How does a protein grip a surface that is greasy in one place and charged right next door? The site in question, on a type II toxin-antitoxin system RelE/ParE family toxin from Niveispirillum sp., combines aromatic helical side chains, a nearby aspartate, and a loop bearing adjacent arginines. A binder has to cover the rings without leaving the charges stranded. Ours was a nanobody, and none of its versions was ever made or assayed: structures and binding effects alike were computed.

The target sequence was: MPITWTAEAIGDLQSIRLYIADFNPAAAEGMARRLLDAAEGLVLFPARGERVAGNRRRLSTVPPYSIYYMLEQEQVVILRVLHDRRDISAL

The starting nanobody, numbered sequentially along its chain, was: QVQLVESGGGLVQAGGSLRLSCAASGRTFDIFLIGWFRQAPGKEREFVAAIEWDSGVTYYADSVKGRFTISRDNAKNTVYLQMNSLKPEDTAVYYCAARRDPRGTSPRSGFAYWGQGTQVTVSS

The two are predicted to dock like this:
Amino acid sequence: MPITWTAEAIGDLQSIRLYIADFNPAAAEGMARRLLDAAEGLVLFPARGERVAGNRRRLSTVPPYSIYYMLEQEQVVILRVLHDRRDISAL
Amino acid sequence: QVQLVESGGGLVQAGGSLRLSCAASGRTFDIFLIGWFRQAPGKEREFVAAIEWDSGVTYYADSVKGRFTISRDNAKNTVYLQMNSLKPEDTAVYYCAARRDPRGTSPRSGFAYWGQGTQVTVSS
Repeated sequence: MPITWTAEAIGDLQSIRLYIADFNPAAAEGMARRLLDAAEGLVLFPARGERVAGNRRRLSTVPPYSIYYMLEQEQVVILRVLHDRRDISAL
Repeated sequence: QVQLVESGGGLVQAGGSLRLSCAASGRTFDIFLIGWFRQAPGKEREFVAAIEWDSGVTYYADSVKGRFTISRDNAKNTVYLQMNSLKPEDTAVYYCAARRDPRGTSPRSGFAYWGQGTQVTVSS
């Protein structure tokens, strides 16, 4: 099942990378990799994330971040990657 | 508007241990990330370890992984750095530093709050 990243989700990942890189560039690289790997795991297990609203799901396997996605037309669409402390109304 | 006060520094022989404390006061709800930097004479300040105030996620510099542990006590608004297997190259002034939530500001702030520093000296 293919994975598509929205522009918003790509921007979210970049923001997370920049935040951590300010003090620990190696950890920024590691966090970005873990988030990419978690999203790629949805190829095999697309329903792994919990339902949050409508066709949207939330994957929380890489704290403190959650991956918000939906299943559409035989693909996984990554919508956002947000810190659990942040205001989720931005979805 | 956050005050950070370090304690626990001192002289210790190589292979020994020390525990640093950082007591936070004031507007502690502003703290997103809190941790430790160190600066040896003639060197630039370097990151050591940090913990996210609410989530508890930790970050470590490669040079201290496996030897240092950062933790927090929410009831005391205090962050600890347990330093084990100390080496002479760990000798430095250790500063507690805290960072506000990076969301919603441009440009993003770095670490906004700093303590006075505490000396750690590791003798061979």

At the outset, the binder's CDR1 reached the target's Tyr19, Phe23, His83 and Arg85. CDR2 stretched from the target's Ile20 across to Pro64 and Arg85, CDR3 offered opposite charges to its Asp22 and Arg86, and the framework met its Phe23 and Asn24. A script chose the swaps, and each variant was compared with the best design so far, which I will call the reference.

We began with P102F, in CDR3, where the binder's proline rested against the target's Tyr19. For this swap, predicted binding was far lower, and the starting design remained the reference. No reliable pose emerged. Proline is compact and restrains the backbone, so phenylalanine may have crowded the site or loosened the loop.

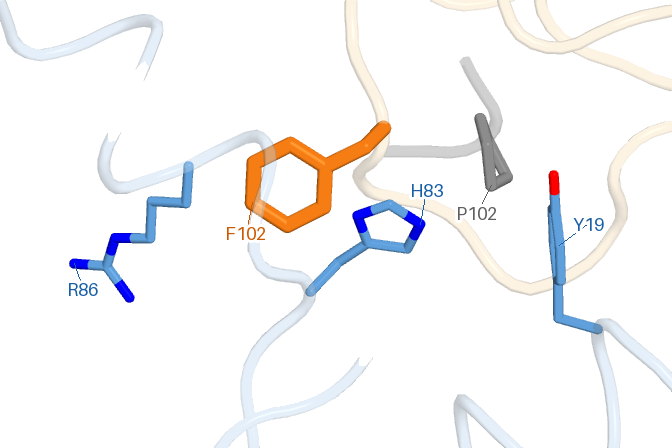
P102F near the target's Tyr19, His83 and Arg86, with the old side chain in gray, the new one in orange and target residues in blue. Each close-up shows one of several predicted models, with close polar atoms joined by dashes; the description keeps to bonds found in a majority of the models.

Next came F29S/R108G. In CDR1, Phe29 hydrogen-bonded through its backbone to the target's Arg85, while Arg108 in CDR3 had no lasting contact. This pair was predicted to bind more tightly, and it became the reference. Neither new residue held on to the target, and the binder's Phe32 lost its packing against Arg85. The contacts did not explain the gain, nor could either swap claim it alone.

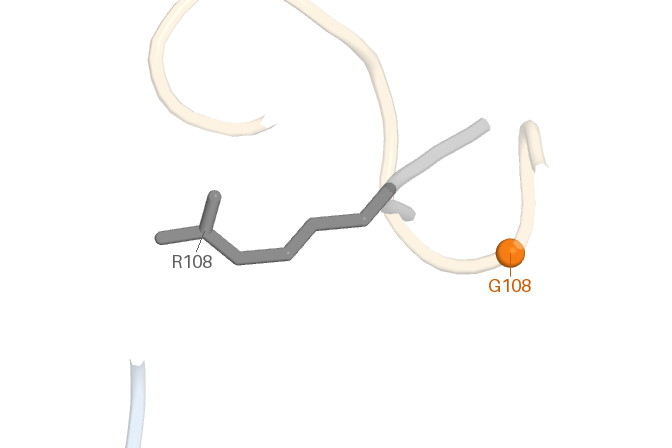
R108G, with the old binder laid onto the new pose and no target residue near enough to draw.

In F32Y/P102R, both original residues lay against the target's Tyr19, and Phe32 in CDR1 also touched its His83. The complex was expected to form far less readily, so the reference stood. Both replacements still met Tyr19, with Tyr32 trading His83 for the target's Arg86. Salt bridges even appeared, from the binder's Arg102 to the target's Asp87 and from its Asp54 to Arg86. Those ion pairs apparently could not offset a cost elsewhere, perhaps the missing proline or the lost histidine contact.

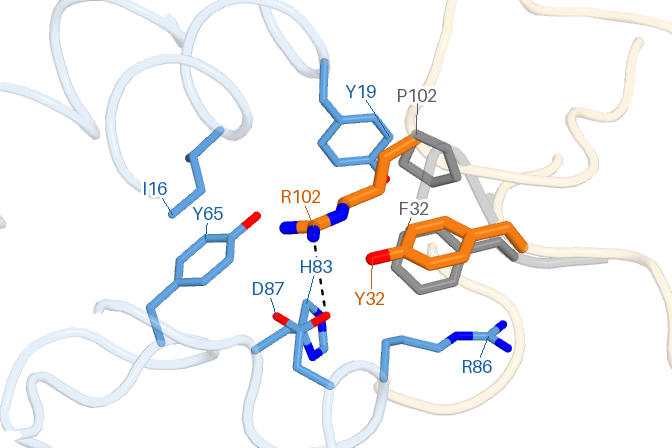
F32Y/P102R among the target's Tyr19, His83, Arg86 and Asp87.

Y59I/P102I replaced that same proline together with Tyr59, the CDR2 residue covering the target's Ile20 and Phe23. All told, this variant was predicted to bind much more weakly, and it was set aside. It had no dependable pose. Isoleucine is hydrophobic, but it supplies neither a flat ring nor proline's backbone constraint, and either loss could have mattered.

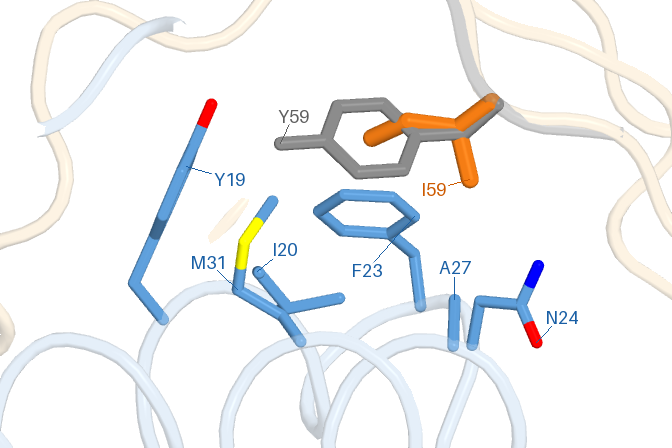
Y59I laid onto the earlier design's pose, near the target's Ile20, Phe23 and Ala27.

F32I/S109R changed the ring touching the target's Tyr19 and His83, plus a CDR3 serine with no steady partner. In predicted binding it was superior to the reference, and both swaps were carried forward. The pose shifted. Ile32 packed against the target's Arg85, as the backbones of the binder's Ser29 and Ile31 hydrogen-bonded to that arginine, and the binder's Glu52 reached the target's Pro64. Meanwhile, the binder's Leu33, Glu52 and Pro102 all let go of Tyr19. A smaller side chain may have let CDR1 settle around Arg85, although Arg109, despite having no stable contact, could also have contributed.

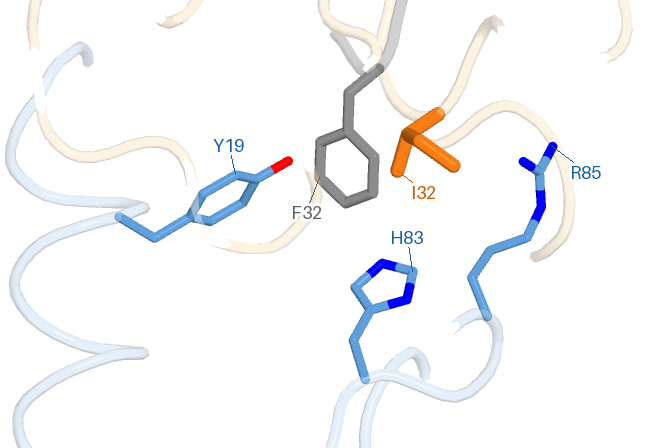
F32I beside the target's Tyr19, His83 and Arg85.

S55L/R103K involved lighter contacts: Ser55 in CDR2 grazed the target's Pro63 and Pro64, and Arg103 in CDR3 brushed its Tyr19 and Arg86. Modeling suggested that the binder lost a great deal of affinity, and neither swap was kept. Leu55 packed against the target's Pro64 and Asp84, Lys103 only skimmed Arg86, and the binder's Ile32 picked up His83. Placing a greasy group against a carboxylate may have been costly, but the lysine's share could not be separated.

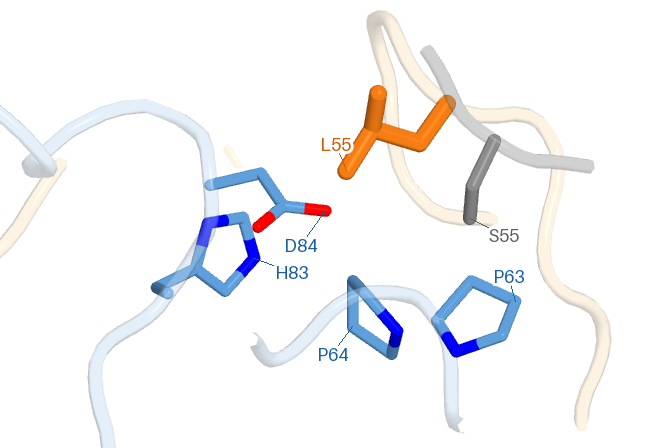
S55L beside the target's Pro63, Pro64, His83 and Asp84.

Then came A112D, at a CDR3 alanine that made no persistent contact with the target. Here predicted binding was higher, giving us a new reference. The aspartate had no steady target partner either. Instead, the binder's Asp101 gained salt bridges to the target's Arg85 and Arg86, and Ile32 gained packing against His83. Because this swap came alone, the gain belonged to it. Presumably it acted indirectly, by adjusting the loop's shape or the binder's charge.

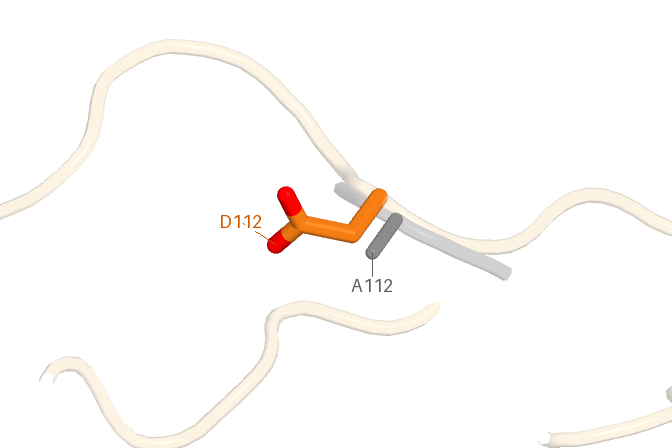
A112D, with no target residue close enough to be shown.

R103T/G104R altered neighbors in CDR3, an arginine that just reached the target's Arg86 and a glycine with no regular partner. The variant was predicted to bind about as well as the reference, which stayed in place. Thr103 packed against Arg86 and the binder's Pro102 met His83, while Arg104 found nothing to hold. In exchange, the binder's Val57 left the target's Pro64, and Asp101 lost its bridge to Arg85. The gains and losses may simply have cancelled.

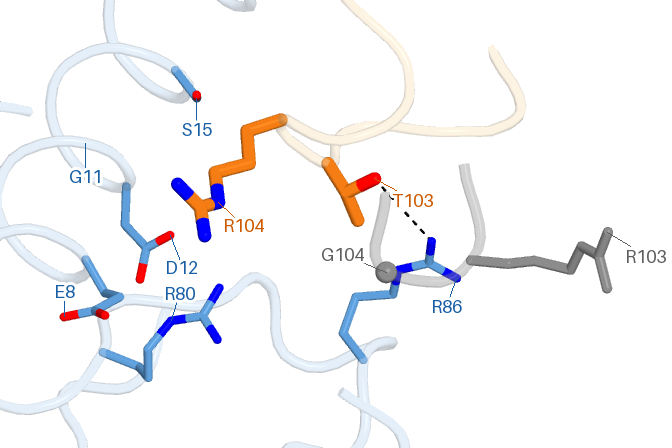
R103T/G104R, with the old binder laid onto the new pose, near the target's Asp12, Ser15, Arg80 and Arg86.

In L33F/W53S, the CDR1 leucine had leaned on the target's Phe23, and the CDR2 tryptophan had only glanced off its Arg85. The complex was predicted to form much less readily, and we kept the reference. No convincing pose was found. Phenylalanine may have been too bulky beside Phe23, or the tryptophan may have been supporting the binder's own loops.

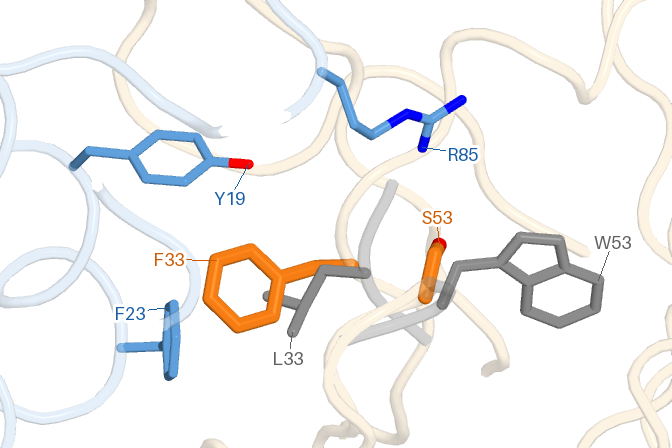
L33F/W53S with the target's Tyr19, Phe23 and Arg85.

S55W/Y59W put tryptophans in place of the serine skimming the target's Pro64 and the tyrosine that by now covered its Ile20, Phe23 and Ala27. Overall, the computed binding was far weaker, and the variant was dropped. Its pose was too uncertain to interpret, though one or both large rings plausibly exceeded the room around CDR2.

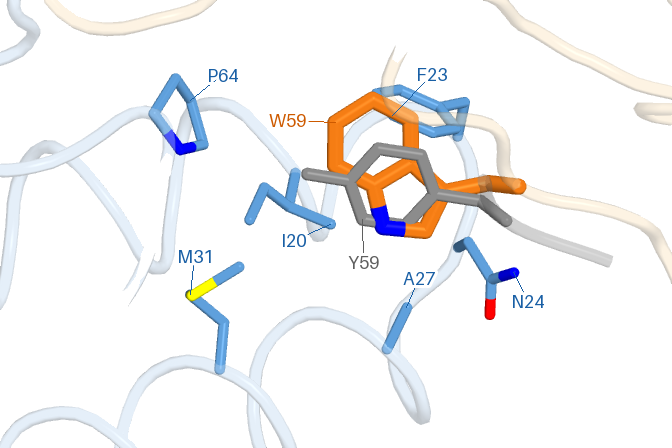
Y59W with the target's Ile20, Phe23, Asn24, Ala27, Met31 and Pro64.

Y59M changed only that tyrosine on the target's Ile20, Phe23 and Ala27. The model rated it far inferior to the reference as a binder, and the tyrosine stayed. The nanobody adopted a different pose, in which Met59 had no consistent target contact. Together with the isoleucine and tryptophan variants, this suggested that the patch needed a ring of a particular size and shape, beyond mere hydrophobicity.

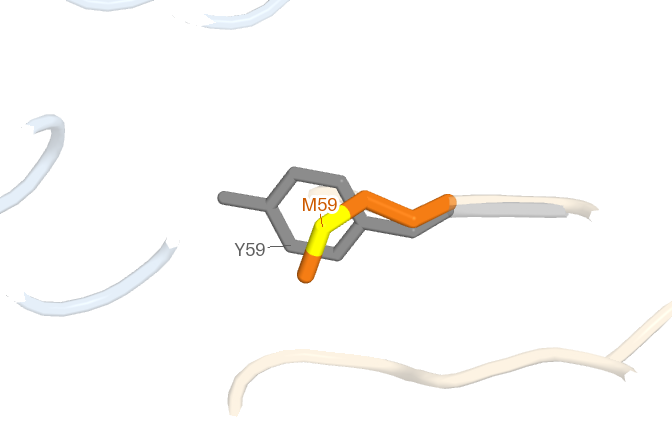
Y59M, with the old binder laid onto the new pose and no target residue within drawing range.

I32V/L33K acted on CDR1, where Ile32 lay against the target's His83 and Arg85, and Leu33 against its Phe23. Modeling indicated a large loss of affinity, leaving the reference unchanged. No trustworthy pose remained. Valine removed just one carbon, whereas lysine brought a charge to a hydrophobic contact, so I would suspect the lysine, though it was never tried alone.

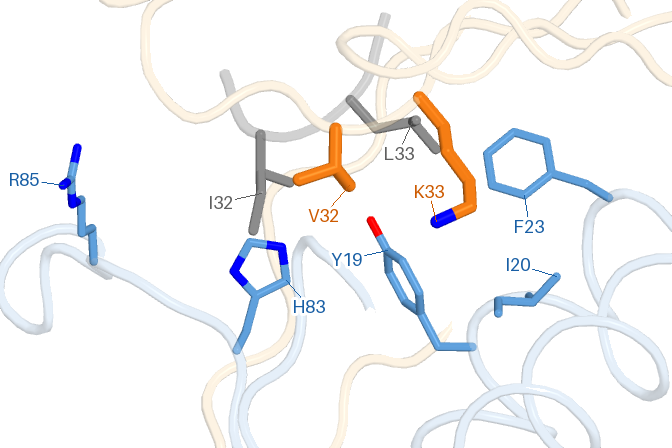
I32V/L33K among the target's Tyr19, Ile20, Phe23, His83 and Arg85.

R99Y/R109H replaced CDR3 arginines. Arg99 packed against the target's Tyr19 and Asp22, hydrogen-bonded to the Tyr19 backbone and formed a salt bridge with Asp22, which Arg109 merely brushed. For this pair, predicted binding was much lower, and both arginines were retained. Tyr99 kept only the Tyr19 packing, and His109 had no steady contact. The binder's Gly110 lost its backbone hydrogen bond to Asp22, and Asp101 lost its bridge to Arg85. The binder's Glu52 regained a hydrogen bond to Tyr19, but Arg103 pressed against the like-charged Arg86. Abandoning the target's Asp22 seemed the likeliest cost.

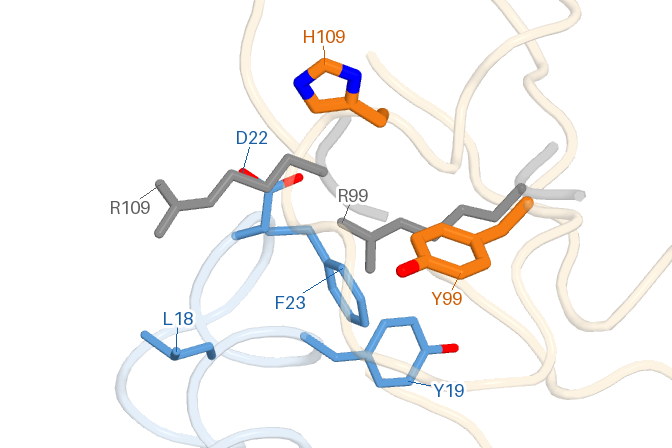
R99Y/R109H near the target's Leu18, Tyr19, Asp22 and Phe23.

D54Q/S55E changed the CDR2 aspartate paired with the target's Arg85 and the serine at the edge of its Pro64. This variant was expected to bind far more loosely and was not adopted. Gln54 touched Arg85 without an ion pair, and Glu55 packed against Pro64 but sat near the target's Asp84. The binder's Pro102 reached His83, while Asp101 lost its bridges to Arg85 and Arg86. Moving the negative charge along by one residue had probably exchanged attraction for repulsion.

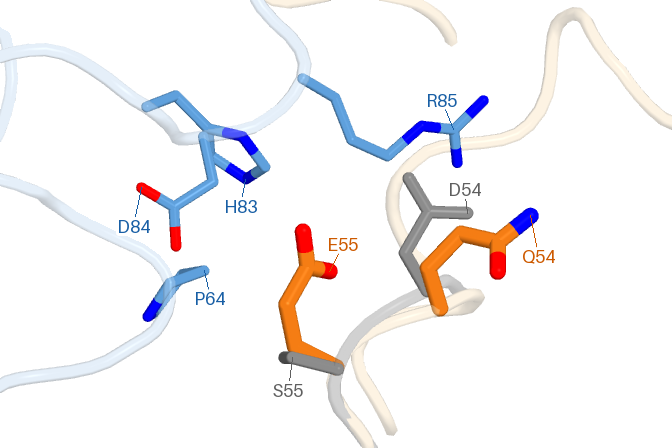
D54Q/S55E beside the target's Pro64, His83, Asp84 and Arg85.

I32T/R109Y replaced the isoleucine on the target's His83 and Arg85, and the arginine grazing its Asp22. The complex was predicted to form less readily, a plain rather than drastic decline, and the reference held. Thr32 kept Arg85 and hydrogen-bonded to the target's Tyr19, but lost His83, while Tyr109 only grazed Asp22. The binder's Arg103 packed against Arg86, and Asp101 again lost its bridges to the target's arginines. The new hydrogen bond apparently did not repay those losses.

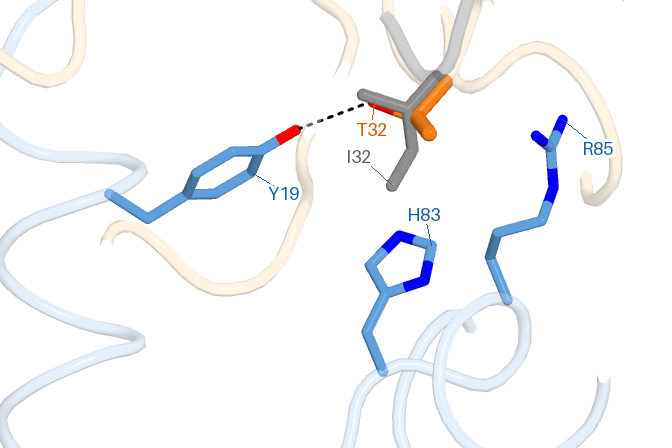
I32T with the target's Tyr19, His83 and Arg85.

I32P/Y59F changed the residue on the target's His83 and Arg85, and removed the hydroxyl from the ring on its Ile20, Phe23 and Ala27. Taken together, these swaps gave much weaker predicted binding and were discarded. Phe59 preserved the tyrosine's packing, but Pro32 had no stable contact. The binder's Ile31 and Asp101 lost their bonds to Arg85, and Val57 left Pro64, although Ser55 now packed there and Leu33 and Pro102 returned to the target's Tyr19. Proline may have distorted CDR1, but a role for the missing hydroxyl could not be excluded.

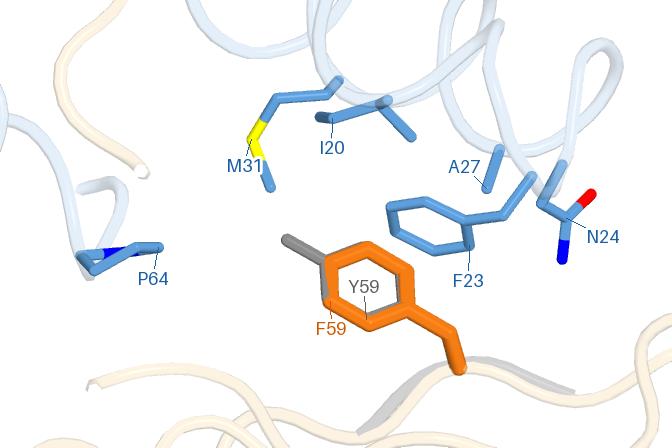
Y59F near the target's Ile20, Phe23, Asn24, Ala27, Met31 and Pro64.

The best design overall was therefore the one carrying F29S/F32I/R108G/S109R/A112D. It was predicted to bind far better than the starting nanobody, with a confidently modeled interface.

Its sequence was: QVQLVESGGGLVQAGGSLRLSCAASGRTSDIILIGWFRQAPGKEREFVAAIEWDSGVTYYADSVKGRFTISRDNAKNTVYLQMNSLKPEDTAVYYCAARRDPRGTSPGRGFDYWGQGTQVTVSS

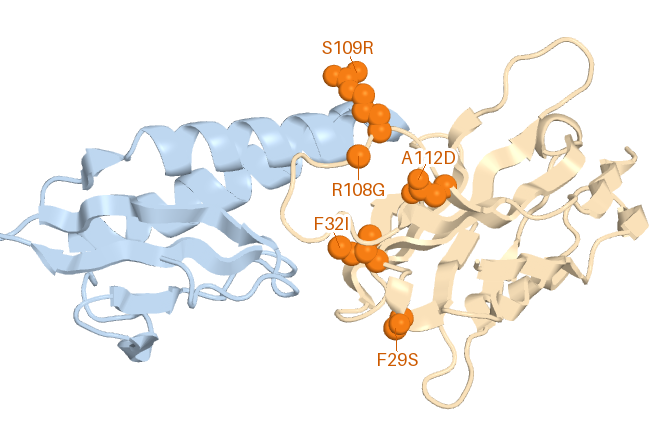
The whole final complex, with the target in pale blue, the binder in pale orange and the side chains that differ from the start as orange spheres.

So what did this target want? On its helical patch, the predictions favored the binder's Tyr59 over Ile20, Phe23 and Ala27, with Leu33, Phe47 and Phe111 also around Phe23. They favored arginine at binder position 99, with the Gly110 backbone, to satisfy the target's Asp22. At the target's Arg85 and Arg86, they favored carboxylates at binder positions 54 and 101, along with CDR1 backbone hydrogen bonds to Arg85. The target's His83 was best served by the binder's Glu52 and a medium-sized hydrophobic side chain, isoleucine, at position 32. Away from direct contact, aspartate at binder position 112 helped predicted binding.

The predictions argued against phenylalanine in place of the binder's Pro102 and methionine in place of its Tyr59. Less certainly, since these swaps came in pairs, they discouraged the other replacements tried at those positions, bulk or charge at 33, proline at 32, and large or acidic side chains at 55, beside the target's Pro64 and Asp84.